Student: I'm looking at a nanobody against a CdiI immunity protein domain-containing protein from an Acetobacteraceae bacterium.

Target: MSKMSLTKLRSWEKRFPELCHFLRCYLNNMIFEELDQGETTEEITILMVQNQFRTYSKKVLEQLSELIALIKKGKIDANQFLKEIWSEKLYEYNHISTLEWFEIIEKILKENVPKRKKDPLDPDDFED

Starting nanobody: EVQLVESGGGLVQAGGSLRLSCVASGIDVYRSPLAWYRQPPGNERDWVATIMIFLTKYADSVKGRFTVSRDNAKNTLYLQMNSLEPEDTATYYCWDPYYGIWGQGTLVTVSS

Predicted complex (target, then binder):
Amino acid sequence: MSKMSLTKLRSWEKRFPELCHFLRCYLNNMIFEELDQGETTEEITILMVQNQFRTYSKKVLEQLSELIALIKKGKIDANQFLKEIWSEKLYEYNHISTLEWFEIIEKILKENVPKRKKDPLDPDDFED
Amino acid sequence: EVQLVESGGGLVQAGGSLRLSCVASGIDVYRSPLAWYRQPPGNERDWVATIMIFLTKYADSVKGRFTVSRDNAKNTLYLQMNSLEPEDTATYYCWDPYYGIWGQGTLVTVSS
Repeated sequence: MSKMSLTKLRSWEKRFPELCHFLRCYLNNMIFEELDQGETTEEITILMVQNQFRTYSKKVLEQLSELIALIKKGKIDANQFLKEIWSEKLYEYNHISTLEWFEIIEKILKENVPKRKKDPLDPDDFED
Repeated sequence: EVQLVESGGGLVQAGGSLRLSCVASGIDVYRSPLAWYRQPPGNERDWVATIMIFLTKYADSVKGRFTVSRDNAKNTLYLQMNSLEPEDTATYYCWDPYYGIWGQGTLVTVSS
């Protein structure tokens, strides 16, 4: 019996590589059990922006904005997208829609990506 | 190619300490989320701890006794295990959630 289609996951990873990585690895209720320790989507997203490479954070924002636009046009179902990338919305956000949750993340990224401080370990911060 | 190699397991008496290492290649330990899991003999693999950038989370059963850390220069993730109990006996694994890659494991045996 097939559990989850690897074809669907791979297809999303080709289209939205950094976004899938961020959602699966940092904001995924299924993998990290973060609910027991209480970090919010805002806290995690800000820490990602400050500590990942600048190009990663910019690509997450670009890909998320594209995904939101496709969801609003009815081309992609937000809940099905999360399921197909093997991710789950953080439990504390079950009272809002997945689209609203994505819009919260987008707002945080838009506010913080331009304000990201230079990181001496990030080669992208020192290119002209 | 991503690889994770655990070491530092062994036999220790209850109340003792051990430090496990996970040497990574193909990823940057400093910026990658990584986790420790353990599999007690005859049981399922259990989550122990996760390090995400600057966030560290622990299973309740190890909180206050285990500490995850990393050494960026050696590209190595550590698990410092203190106040060990016989129930901590398990094979310990390092895990990369994005690539789905496990290390080979290192056996920890805690005797009474």

How does it sit?

Tutor: All structures and outcomes here are computed, not measured, and numbering is sequential along each chain, not by antibody convention. The binder's CDR1 and CDR2 loops gather around target Y26 and N51, while CDR3 lies against target H21 and C25. Binder R31 and K57 form salt bridges with target D119 and E39, respectively.

Student: In CDR1, R31 also hydrogen-bonds to target Y26, N51 and Q52, and P33 rests on target C25 and Y26. Does R31T+P33Y favour binding?

Tutor: It is predicted to disfavour binding. The mutant finds no reliable pose. Tyrosine may crowd proline's spot, but either swap could be responsible.

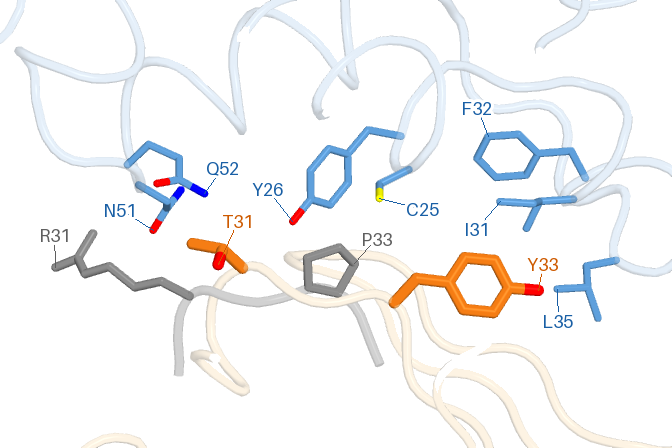
R31T+P33Y near target C25, Y26 and Q52, with old side chains gray, new ones orange and target residues blue. Only one of the repeated predictions is pictured each time, with dashes for its possible hydrogen bonds; some don't hold up in repeat predictions, and the text doesn't count them.

Student: F54, in CDR2, touches target N51. Does F54W help or hurt?

Tutor: It helps in the model, becoming the running best. Tryptophan keeps target N51 and adds Y26, F32 and L47, so its larger ring probably covers more hydrophobic surface.

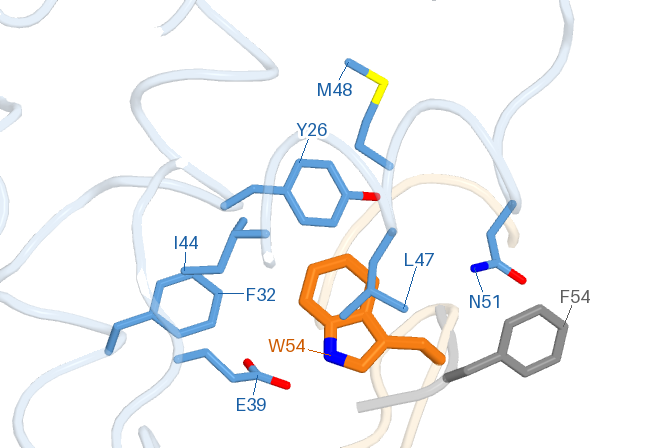
F54W among target Y26, F32, L47 and N51.

Student: Its neighbour I53 lies against target N51 and Q52. Is I53P predicted to improve on the running best?

Tutor: No, they are roughly equal. Proline touches target Y26 and N51, and gains and losses elsewhere seem to cancel. I53 stays.

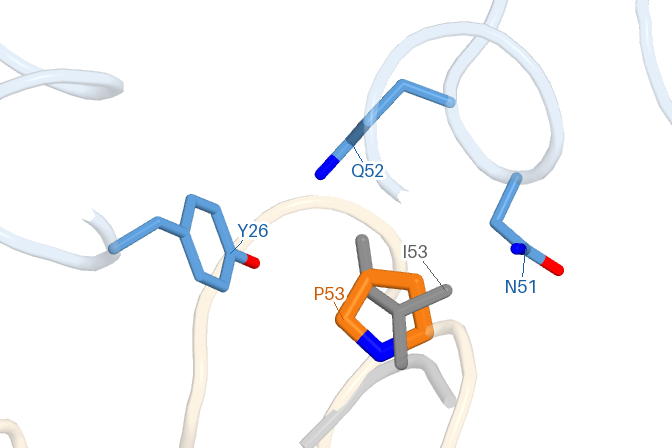
I53P beside target Y26, N51 and Q52.

Student: R31 now leans on target F53, its backbone bonding to target Y26 and Q52. Is R31I worth it?

Tutor: Not for binding; no change is expected, so R31 stays. Isoleucine packs against target Q52 and keeps both backbone bonds, which may matter more than the charge.

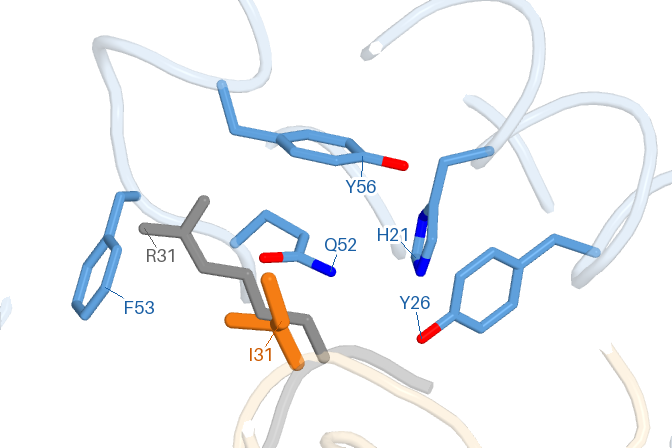
R31I near target Y26, Q52 and F53.

Student: G100, in CDR3, has no lasting target contact. What would G100R do to engagement?

Tutor: Probably nothing, by the prediction, and it isn't kept. Arginine bonds to the backbone of target W86, but repulsion from target R24 may offset that.

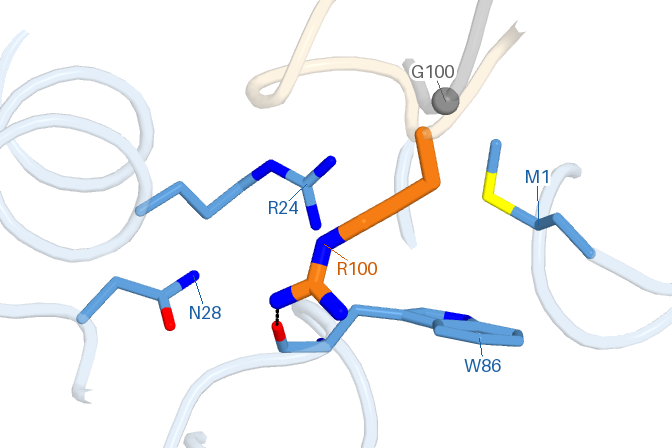
G100R near target R24 and W86.

Student: K57, in CDR2, touches target L35 and hydrogen-bonds to its backbone. Does K57H favour binding?

Tutor: The model says it disfavours binding, and no dependable pose emerges. Histidine is shorter and mostly neutral, perhaps a poor substitute beside this acidic stretch.

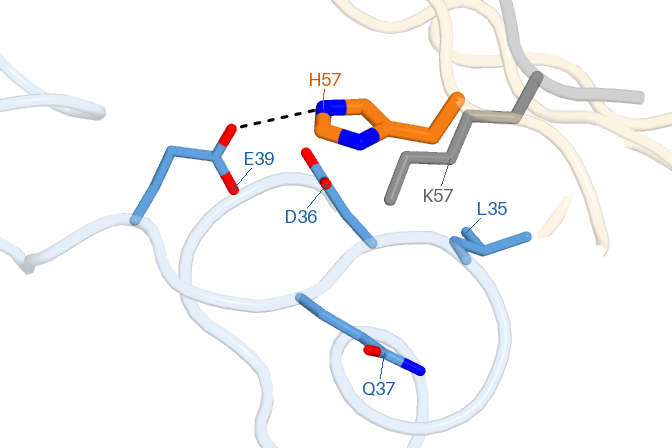
K57H beside target L35, D36 and E39.

Student: W54 covers target Y26, F32, L47 and N51, while G100 has no steady partner. Does W54R+G100R help or hurt?

Tutor: Neither, as modelled, so the running best stands. The pose shifts, with R54 bonding to the backbones of target N51 and Q52 and pairing with D119, though close to the positive R116. R100 again meets target W86 and R24. Polar contacts may simply replace the lost packing.

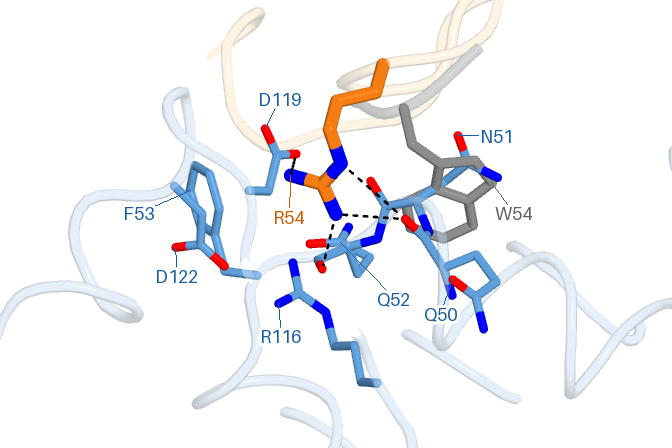
W54R near target N51, Q52, R116 and D119, with the old binder overlaid on the new pose.

Student: Y30, in CDR1, has no persistent contact, and R31 meets target Y26, Q52 and F53. Y98, in CDR3, spans target E13, C20, H21, R24 and C25. Is Y30R+R31I+Y98E a predicted improvement?

Tutor: Yes, and all three swaps carry forward. R30 rests on target F53, binder I31 fits against target H21, Q52 and Y56, and E98 forms a salt bridge with target R24 despite the nearby acidic E13. That pairing plausibly helps, but credit can't be divided; R31I alone was neutral earlier.

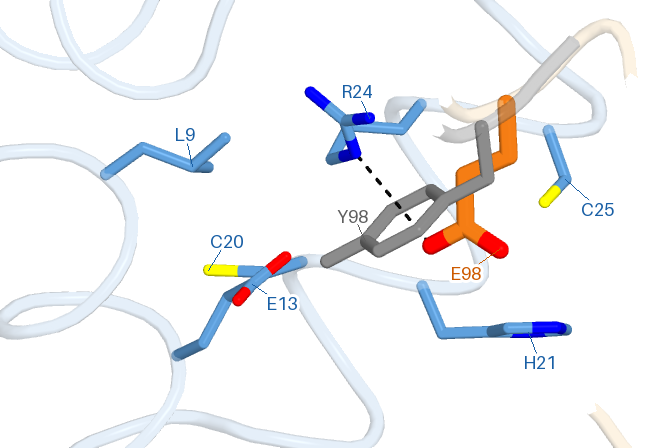
Y98E among target E13, H21, R24 and C25.

Student: I53 now touches target Y26 and Q52. Is I53F worth trying?

Tutor: Not for binding, which is expected to stay level. The ring adds target M48 and N51, but extra contact apparently buys nothing here. I53 remains.

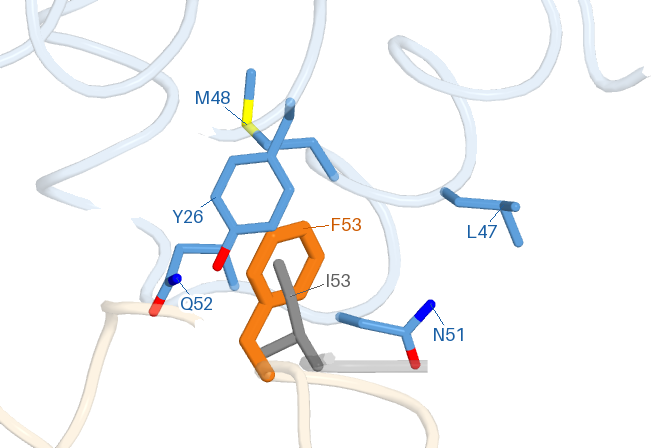
I53F among target Y26, M48, N51 and Q52.

Student: S32, in CDR1, hydrogen-bonds to target H21, and I53 still meets target Y26 and Q52. How would S32L+I53W affect engagement?

Tutor: Much weaker engagement is predicted, with no trustworthy pose. Leucine cannot make serine's bond, and both swaps add bulk, so either could be at fault.

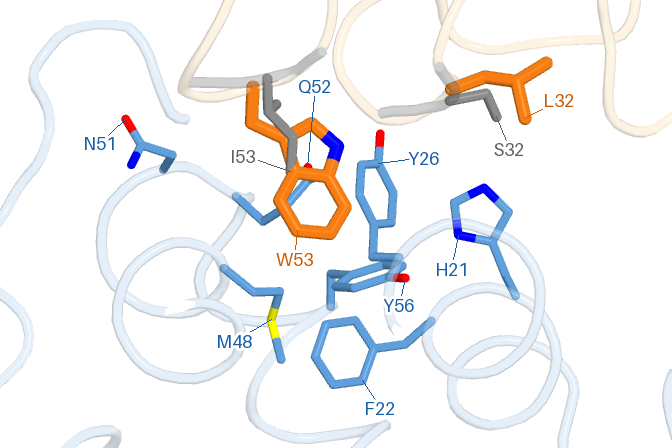
S32L+I53W near target H21, Y26 and Q52.

Student: M52, in CDR2, contacts target Y26, L35 and Q37, and S32 has its bond to target H21. Does S32A+M52F favour binding?

Tutor: It strongly disfavours predicted binding, again without a settled pose. Both mutants lacking serine's hydroxyl fare badly, suggesting it matters, though a rigid ring replacing flexible methionine could also explain this.

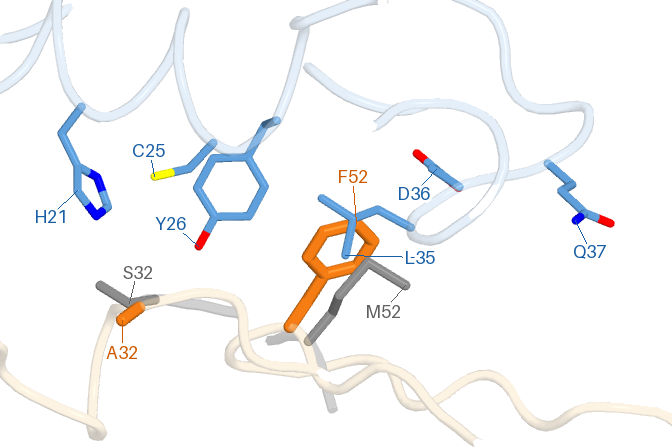
S32A+M52F near target H21, Y26, L35 and Q37.

Student: With I53 against target Y26 and Q52, does I53P help or hurt on this background?

Tutor: It is predicted to help and joins the running best. Proline keeps both contacts, binder I31 gains target F53 and a backbone bond to Q52, and W54 reaches target M48. Proline may steady the loop in a shape that suits the newer CDR1, which would explain its earlier neutrality.

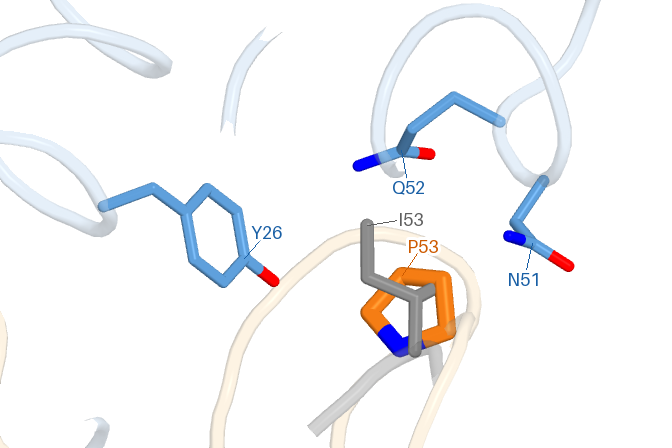
I53P against target Y26 and Q52.

Student: Binder I31 packs against target H21, Q52, F53 and Y56, with backbone bonds to Y26 and Q52. In CDR2, T50 and L55 only graze target L35 and D36, respectively. Is I31P+T50A+L55I a predicted improvement?

Tutor: No, a large step backward, with no convincing pose. Proline has no backbone NH to donate, making I31P a suspect, but no swap is tested alone.

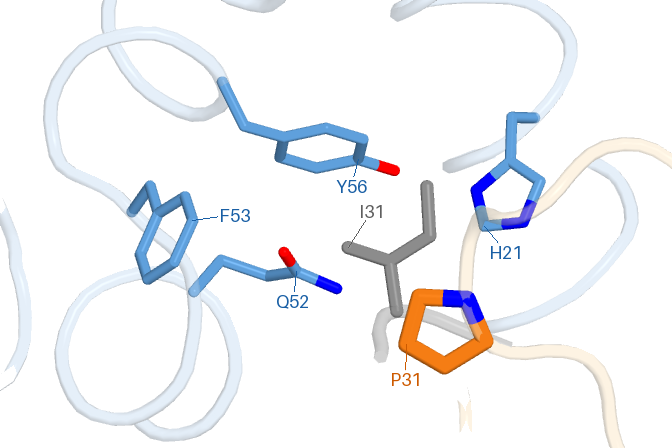
I31P near target H21, Q52, F53 and Y56.

Student: K57 is bonding to the backbone of target L35. Is K57I worth it?

Tutor: Probably not; binding is predicted to fall sharply. Isoleucine touches target L35 and Q37 but cannot make that bond. Together with K57H, this suggests lysine's long reach and charged tip matter.

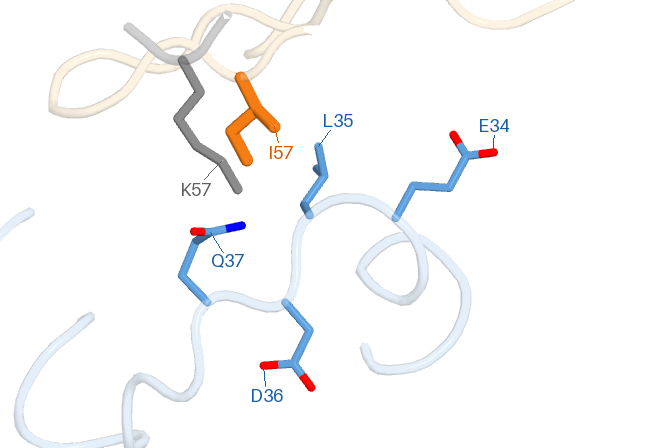
K57I beside target L35, D36 and Q37.

Student: W54 lies on target Y26, I44, L47, M48 and N51, and P97, in CDR3, touches target L35. What does W54R+P97G mean for engagement?

Tutor: Stronger engagement is predicted, giving a new running best. The pose shifts. R54 bonds backbone to backbone with target N51 and forms salt bridges with D119, D122 and D125, perhaps outweighing nearby R116. G97's backbone bonds to target N28, and framework Y37 and W47 gain target M30 and E34. W54R was neutral alongside G100R, so glycine's flexibility or the intervening swaps may contribute.

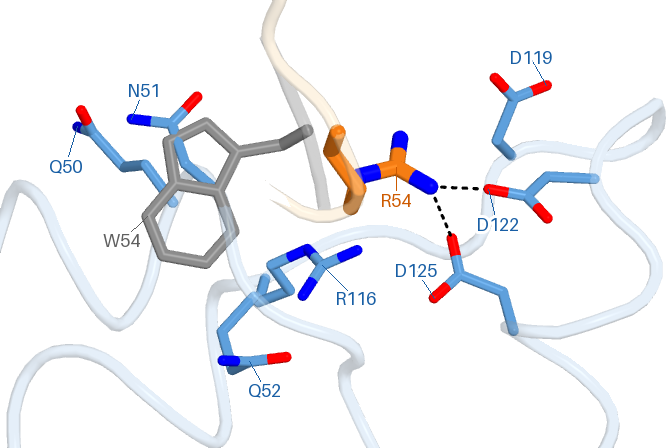
W54R near target N51, D119, D122 and D125, with the old binder overlaid on the new pose.

Student: E98 touches target H21, pairs with R24 and bonds through its backbone to N28. Does E98L favour binding?

Tutor: It heavily disfavours binding in the model. Leucine packs against target H21, R24 and C25, but the salt bridge goes, as do R54's with target D122 and K57's with D36. Losing the charge pairing may unsettle the wider interface.

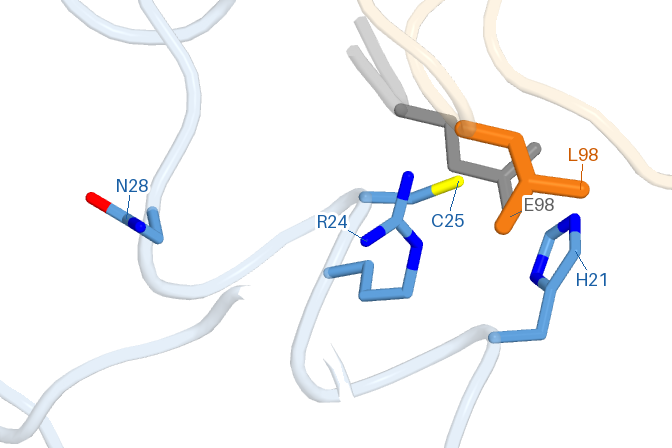
E98L near target H21, R24, C25 and N28.

Student: Which design comes out best overall?

Tutor: The one carrying Y30R+R31I+I53P+F54R+P97G+Y98E relative to the start. It is predicted to bind far better, with a confidently modelled interface.

Final nanobody: EVQLVESGGGLVQAGGSLRLSCVASGIDVRISPLAWYRQPPGNERDWVATIMPRLTKYADSVKGRFTVSRDNAKNTLYLQMNSLEPEDTATYYCWDGEYGIWGQGTLVTVSS

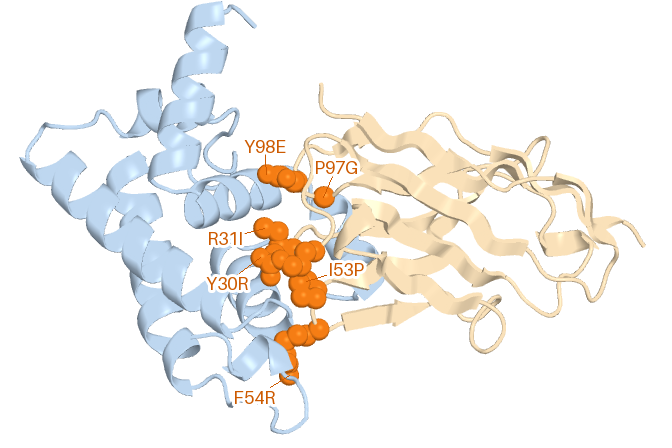
The final complex, with the target pale blue, the binder pale orange and side chains differing from the start as orange spheres.

Student: So what does this target want from a binder?

Tutor: The predictions favour charged partners at three binder positions: glutamate at 98 for target R24, lysine at 57 for the target's E34 to D36 stretch, and, in the final pose, arginine at 54 for target D119, D122 and D125. They also favour isoleucine at 31 against target H21, F53 and Y56, serine at 32 bonding to target H21, proline at 53 beside target Q52, and glycine at 97 by target N28, though several of these are supported only in combination.

They argue against leucine at 98 and histidine or isoleucine at 57 and, less certainly, against proline at 31, losing serine at 32, or aromatic rings at 33 and 52. Extra bulk at 53 and arginine at 100 bring no predicted gain.